Recognition of a helix and strand edge on a putative pterin-4-alpha-carbinolamine dehydratase

A surface that mixes exposed leucines with charged side chains asks a binder to cover hydrocarbon without leaving nearby polar groups cut off from both water and a partner. The target here, a putative pterin-4-alpha-carbinolamine dehydratase, presents such a surface where a helix lies beside a strand. The binder is a nanobody. All structures and binding effects described are computed rather than measured, and may be mistaken.

Target sequence: MTERLSDTARKTVLGPLLDNGWELLGDRDAMRKTFKFKDFTEAFGWMTRAAMFAEKWDHHPEWSNTYNTVVVTLTTHDVDGLSALDAKLARKMDGL

Starting nanobody: QLQLVESGGGLVQAGGSLRLSCTASGRTSPMGWFRQGPGKEREFVALINFSGSITYYADSVKGRFTISRDNAKNTLYLQMNSLKSEDTAVYYCAAGDVISVNQERWDYWGKGTRVTVSS

Computed backbone of the complex, before any changes:
């Protein structure tokens, strides 16, 4: 069921994400965003809330946390690139 | 050190067309065009990945501008049609490791080429 985003879908899906601070990696078909918070507790709490949706959708980020900063990379390994699930999780993360 | 050199700017009447070029001194990956109008901050215009399979345009230029590249010549293009006075700006070529609308994420910049659209 999971498929790599078509060229047409990318034009519709990726634009708003780019506008919200996501960036597309040059060496992988993946997107990345850096989230900054007031302190560690806020960053970790946000990660916990994001993890609930990642687990619900069985779609997990590549991410790291340093103090108040969380760097998130999204890609779909099964299709070696970006899928609708990456976009769905990215949109949820932007809203948490 | 990667160098980017823009060309093709000039004076053109509203409704007219120009094609900008940017030649890179070496291999690049994603590239883009940004512009800075009089008294304005630099803004995103168009972005393209290495293969050309991904392009993205600012709403203000969508449908009028086309970004393309010729990797054999290390050259980036911006075809600008139906030009408006609001398109008057210095246009900058950028290169980096990621596609982003945020100018701070681009590592290499040209010196710019001026486009003036008269009414």
């Amino acid at each position: 069921m999971t498929e790599r985003l078509s060229d047409t879908a990318r034009k519709t899906v990726l634009g708003p994400l780019l506008d919200n601070g996501w960036e597309l990696l040059g060496d992988r078909d993946a997107m990345r965003k850096t989230f900054k918070f007031k302190d560690f507790t806020e960053a970790f709490g946000w990660m916990t809330r994001a993890a609930m949706f990642a687990e619900k959708w069985d779609h997990h980020p590549e991410w790291s946390n340093t103090y108040n900063t969380v760097v998130v990379t999204l890609t779909t390994h099964d299709v070696d690139g970006l899928s609708a699930l990456d976009a769905k999780l990215a949109r949820k993360m932007d809203g948490l | 050190q990667l160098q980017l050199v823009e060309s093709g700017g000039g004076l053109v009447q509203a409704g007219g067309s120009l094609r900008l070029s940017c030649t890179a001194s070496g291999r690049t990956s994603p590239m883009g065009w940004f512009r800075q109008g009089p008294g304005k901050e630099r803004e995103f215009v168009a972005l393209i990945n290495f293969s050309g399979s991904i392009t993205y345009y600012a709403d203000s230029v969508k449908g009028r501008f086309t970004i393309s590249r010729d990797n054999a010549k290390n050259t980036l293009y911006l075809q600008m049609n139906s030009l408006k006075s609001e398109d008057t700006a210095v246009y900058y070529c950028a290169a980096g490791d990621v596609i982003s609308v945020n100018q701070e994420r681009w590592d290499y910049w040209g010196k710019g080429t001026r486009v003036t659209v008269s009414s």

Numbering is sequential along each chain and follows no antibody scheme. The target's helix supplies R10, L14, G15, L18 and D19. Its strand carries E23, L24 and L25 and leads into a loop at G26, with R32 on another strand. In the starting model, binder D97 and I99 form main-chain hydrogen bonds with target G26 and L24, respectively.

1. The mutations are I to L at position 99 and V to R at position 101. Both original residues touch target L18, and I99 also rests against L24. In this variant, predicted binding is far weaker than in the starting design, and no reliable bound arrangement emerges. Altered branching and a new charge may both disturb packing around the leucines, but their effects are not separated.

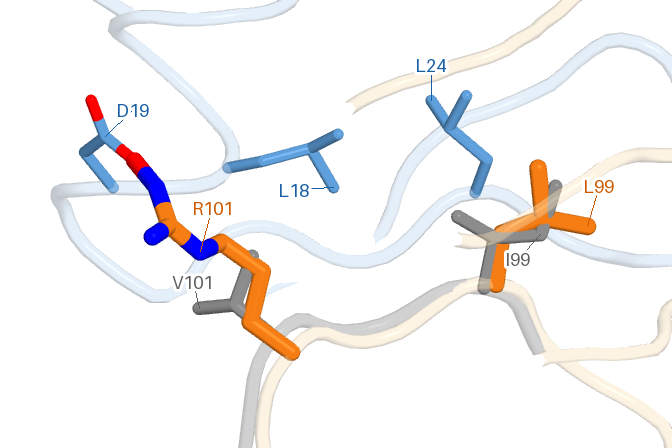
I to L at position 99 and V to R at position 101, with old side chains gray, new ones orange, and target L18, D19 and L24 blue. Dashes in these pictures mark polar contacts in a single prediction; the text follows the consensus of the predictions, so the two can differ.

2. F to E at position 50 accompanies V to L at position 101. F50 has no lasting target contact, while V101 touches target L18. The pair is predicted to improve binding, and both mutations are carried forward. L101 reaches target D19 as well as L18, E50 just grazes G26, and binder S100 and R105 gain packing against target E23. Leucine's longer reach may help, though neither mutation can be credited alone.

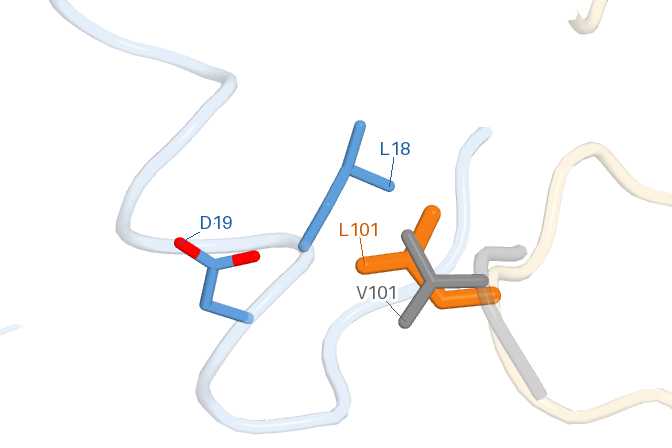
V to L at position 101, beside target L18 and D19.

3. P to A at position 30 and I to E at position 99 replace residues that lie against target G26 and L24, respectively. Built from the best design so far, this variant is modelled as a much weaker binder, with no dependable placement. A carboxylate is probably costly to bury against leucine, and losing proline may also loosen its loop.

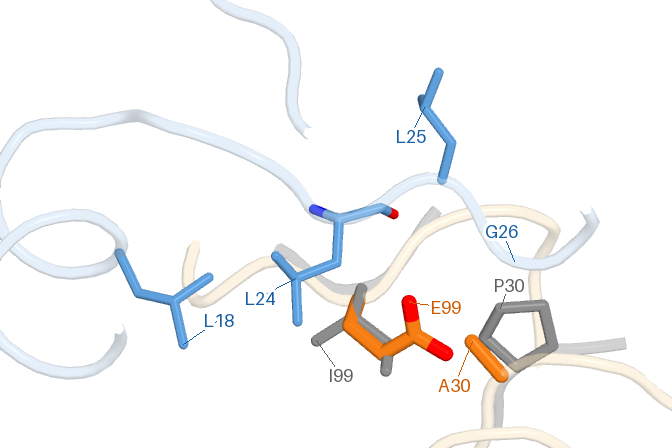
P to A at position 30 and I to E at position 99, with target L18, L24, L25 and G26.

4. S to P at position 100 alters a residue that touches target E23. Computed binding is far weaker, and the docking becomes uncertain. Proline lacks an amide hydrogen and restricts the backbone, so it plausibly distorts the segment that pairs with the target strand.

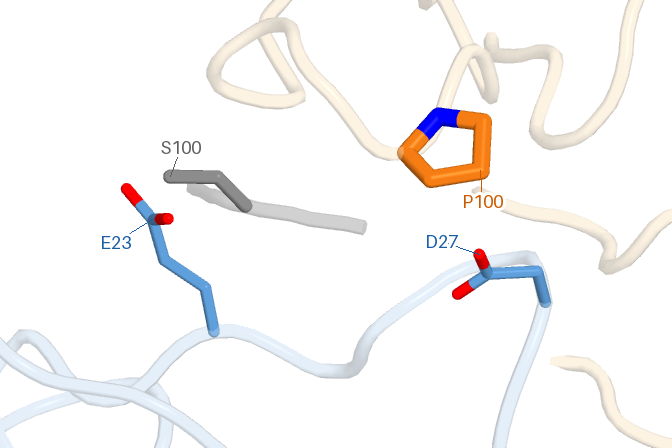
S to P at position 100, superimposed on the earlier design's pose, with target E23 and D27.

5. I to E at position 54 is combined with L to V at position 101. I54 only brushes target R10 and L24, while L101 contacts L18 and D19. Against the best design so far, the variant is predicted to bind better, and both mutations are kept. E54 lies along target R10 and forms a salt bridge with it, while V101 retains only L18. Binder Y56 gains target L24 but loses its packing against G15, and binder P30 and S100 ease away from the target. The new charge pair is a likely contributor, although it is not tested alone.

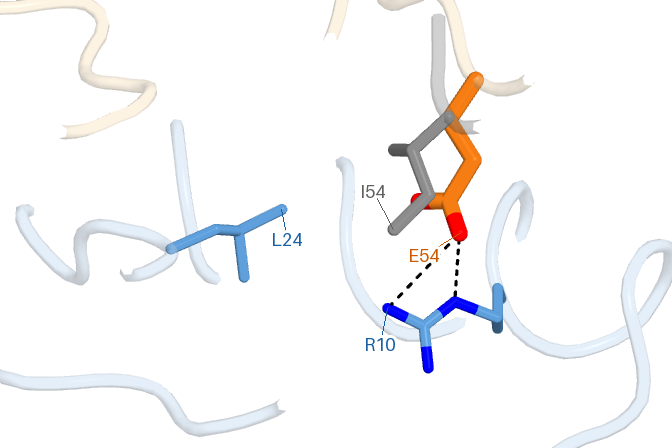
I to E at position 54, with target R10 and L24.

6. R to E at position 105 reverses a charge that pairs with target E23 and sits near target R32. Predicted affinity worsens sharply, leaving no well-defined complex. Glutamate might seem a good neighbour for R32, but trading the salt bridge to E23 for repulsion apparently matters more.

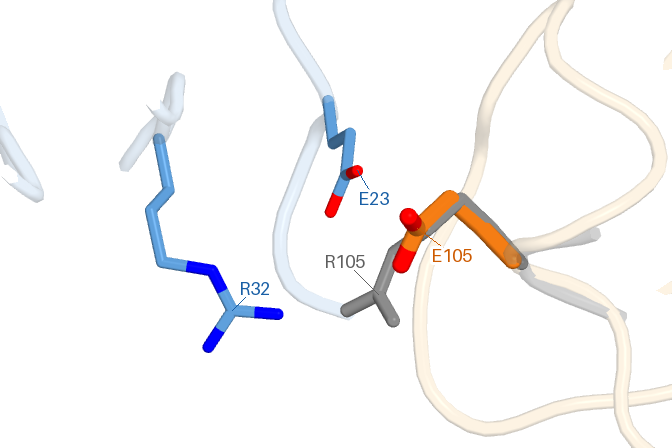
R to E at position 105, with target E23 and R32.

7. The mutations are V to E at position 98 and I to W at position 99. V98 lies against target E23 and L25, and I99 against L18 and L24. In this variant, modelled binding is far weaker than in the best design so far, and the nanobody cannot be placed reliably. Repulsion from target E23, crowding by the large indole ring, or both could be responsible.

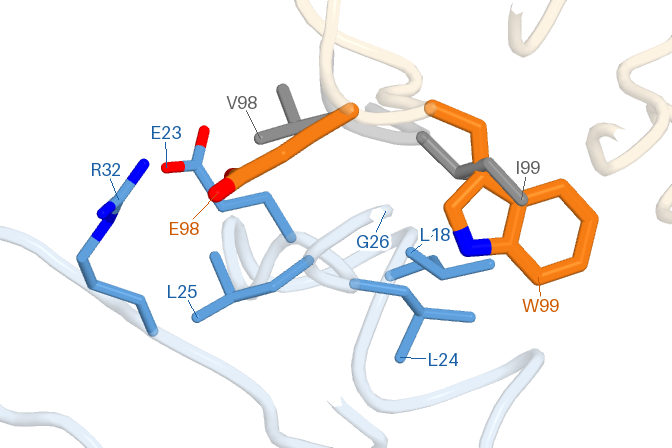
V to E at position 98 and I to W at position 99, superimposed on the earlier design's pose, with target L18, E23, L24 and L25.

8. Y to I at position 56 and I to R at position 99 change two residues that each contact target L18 and L24. Together they are predicted to impair binding severely, and no convincing bound geometry results. The leucine patch presumably suffers from losing an aromatic cover while being offered a charge.

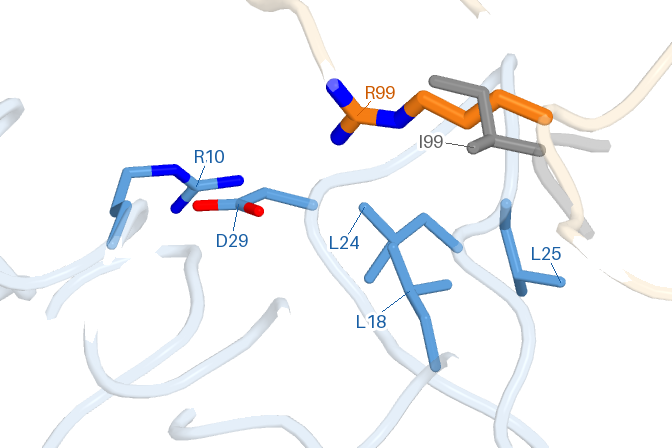
I to R at position 99, superimposed on the earlier design's pose, with target R10, L18 and L24.

9. V to N at position 98 is paired with I to R at position 99, replacing the valine on target E23 and L25 and the isoleucine on L18 and L24. The variant is expected to be a weaker binder than the best design so far. N98 contacts target E23 through L25 and hydrogen bonds to the G26 backbone, while binder L47 and Y56 gain contacts on the helix. R99 keeps its packing and main-chain bond with target L24, but loses L18 and approaches the positive R10. These costs seem to outweigh the added contacts.

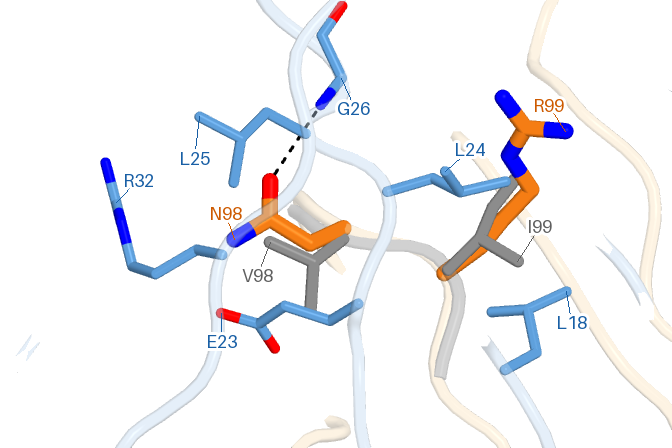
V to N at position 98 and I to R at position 99, with target L18, E23, L24, L25 and G26.

10. Y to W at position 56 enlarges the ring that rests on target L18 and L24. Computed binding is tighter, and this becomes the best design so far. W56 touches the same two leucines, so the gain, which belongs to this mutation alone, probably reflects fuller coverage by a broader nonpolar face.

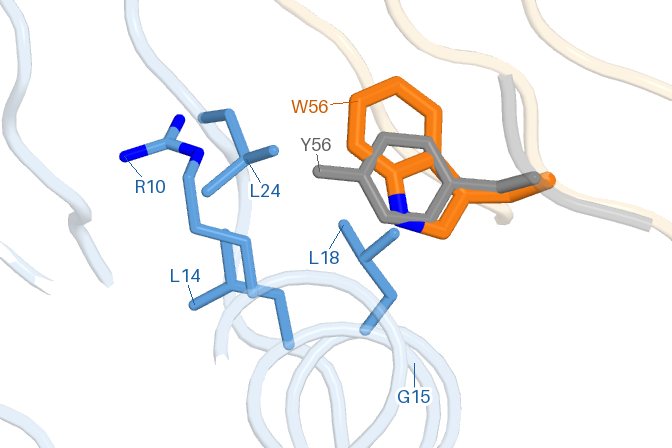
Y to W at position 56, with target R10, L14, G15, L18 and L24.

11. W to Y at position 56 comes with I to L at position 99. Both outgoing residues contact target L18 and L24. Compared with the best design so far, the variant is predicted to bind worse. Y56 touches target L14 and G15 as well as both leucines, whereas L99 holds L24 but loses L18. Giving up tryptophan could explain the decline, so any cost of the altered branching remains uncertain.

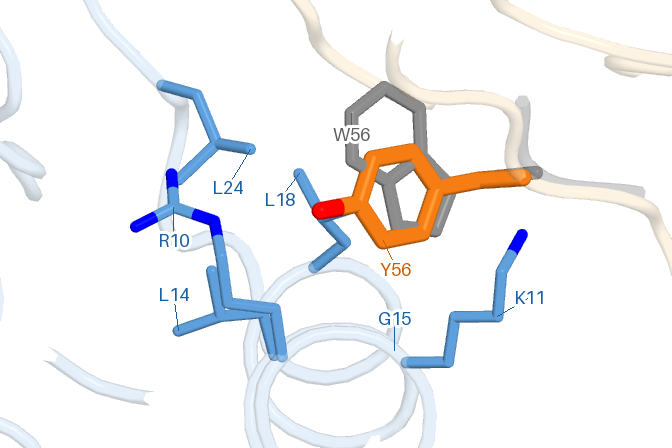
W to Y at position 56, with target L14, G15, L18 and L24.

12. S to N at position 100 and R to G at position 105 both concern target E23, which S100 skims and R105 holds in a salt bridge. Predicted affinity falls steeply. N100 packs against E23 and hydrogen bonds to it, while G105 makes no persistent contact. Together with variant 6, this suggests that the charge pair is important and that a neutral hydrogen bond is a poor substitute.

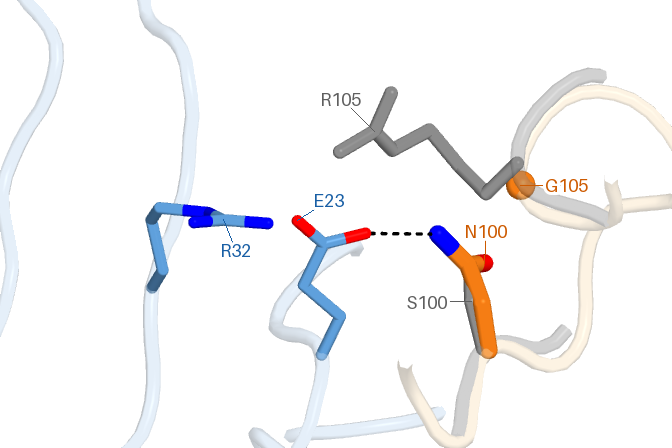
S to N at position 100 and R to G at position 105, with target E23 and R32.

13. The mutations are W to Y at position 56 and V to R at position 101. W56 covers target L18 and L24, and V101 touches L18. In this variant, modelled binding is much weaker than in the best design so far. Y56 keeps both leucines and adds target L14, while R101 contacts L18 and forms a salt bridge with D19. The loss exceeds that expected from tyrosine alone, so the bridge may not repay the cost of stripping water from arginine beside a leucine.

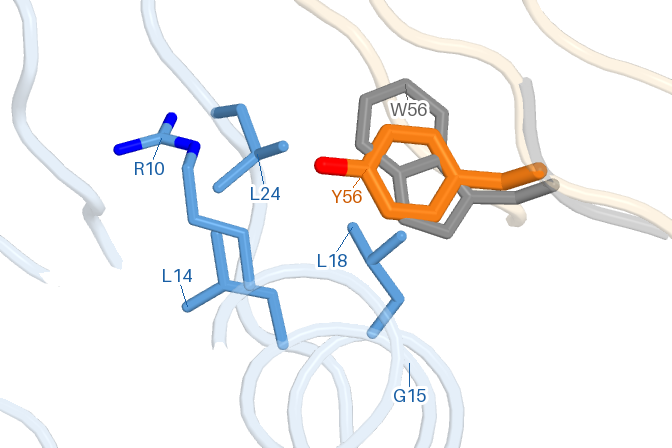
W to Y at position 56, with target R10, L14, L18 and L24.

14. G to N at position 96 adds a side chain where there is no consistent target contact. The mutation is predicted to impair binding. N96 does not engage the target either, so contacts do not explain the result. Glycine may allow a loop shape that asparagine strains.

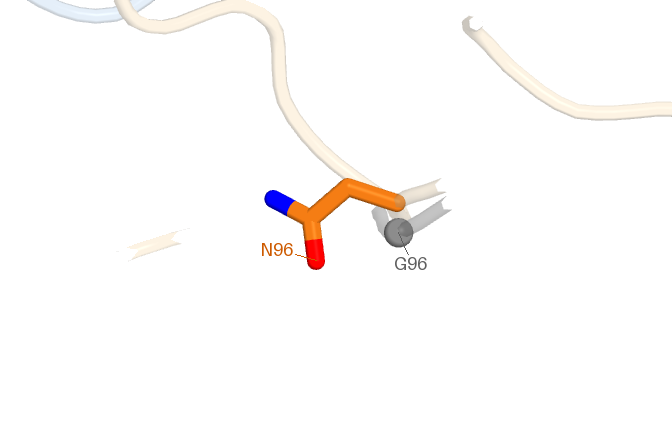
G to N at position 96, with no target residue near enough to be drawn.

15. W to I at position 56 and V to I at position 101 replace two residues on target L18, of which W56 also reaches L24. Built from the best design so far, this variant is computed to be a far weaker binder. Both new isoleucines touch L18, but I56 misses L24, and binder I99 loses L18. Hydrophobic character alone appears insufficient without the shape to span the patch.

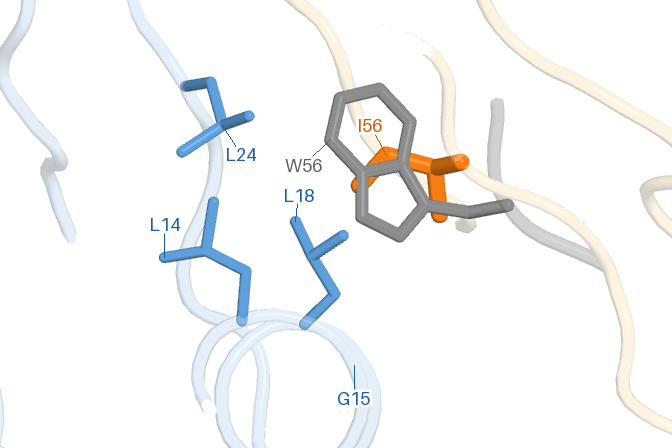
W to I at position 56, with target L14, G15, L18 and L24.

16. D to M at position 97 and I to H at position 99 alter the residues whose backbones pair with target G26 and L24. The I99 side chain also contacts target L18 and L24. Computed binding is far weaker, with no trustworthy arrangement of the complex. Both replacements could in principle keep the main-chain bonds, so poor fit of the polar histidine or a changed loop shape may be responsible.

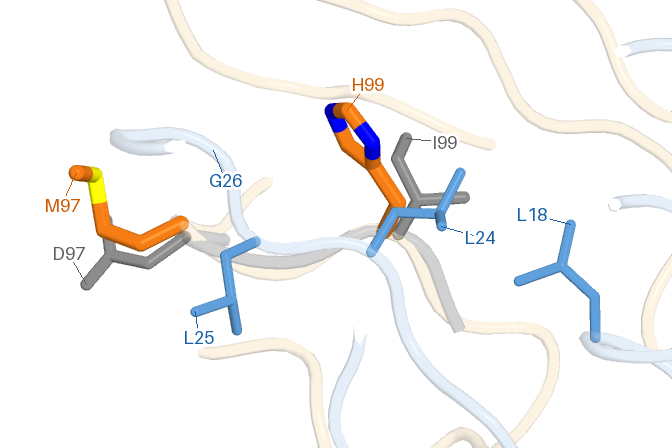
D to M at position 97 and I to H at position 99, superimposed on the earlier design's pose, with target L18, L24, L25 and G26.

The best design overall is variant 10, which has a confidently modelled interface and is predicted to bind far better than the start. It carries F to E at position 50, I to E at position 54 and Y to W at position 56.

Final sequence: QLQLVESGGGLVQAGGSLRLSCTASGRTSPMGWFRQGPGKEREFVALINESGSETWYADSVKGRFTISRDNAKNTLYLQMNSLKSEDTAVYYCAAGDVISVNQERWDYWGKGTRVTVSS

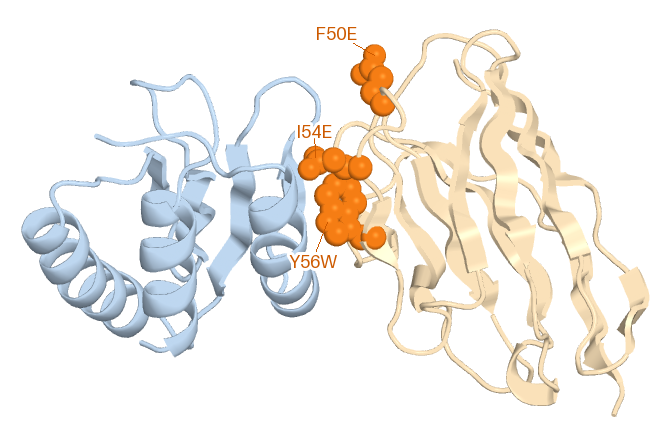
The whole final complex, with the target pale blue, the binder pale orange, and side chains that differ from the start as orange spheres.

The predictions favor a binder that pairs its backbone with target G26 and L24 through positions 97 and 99, and covers target L18 and L24 with well-fitted nonpolar groups. That means a broad aromatic ring at 56, preferably tryptophan, isoleucine at 99, and a modest aliphatic residue such as valine or leucine at 101. Valine at 98 adds packing against target E23 and L25. Around this core, they favor complementary charges, with binder R105 facing target E23 and, less certainly, binder E54 facing target R10. The contribution of binder E50 is unresolved.

The predictions disfavor proline at 100, asparagine in place of glycine at 96, and loss of the positive charge at 105. Charged or bulky residues at 99, arginine at 101 and isoleucine at 56 also look best avoided, although that evidence comes from paired mutations.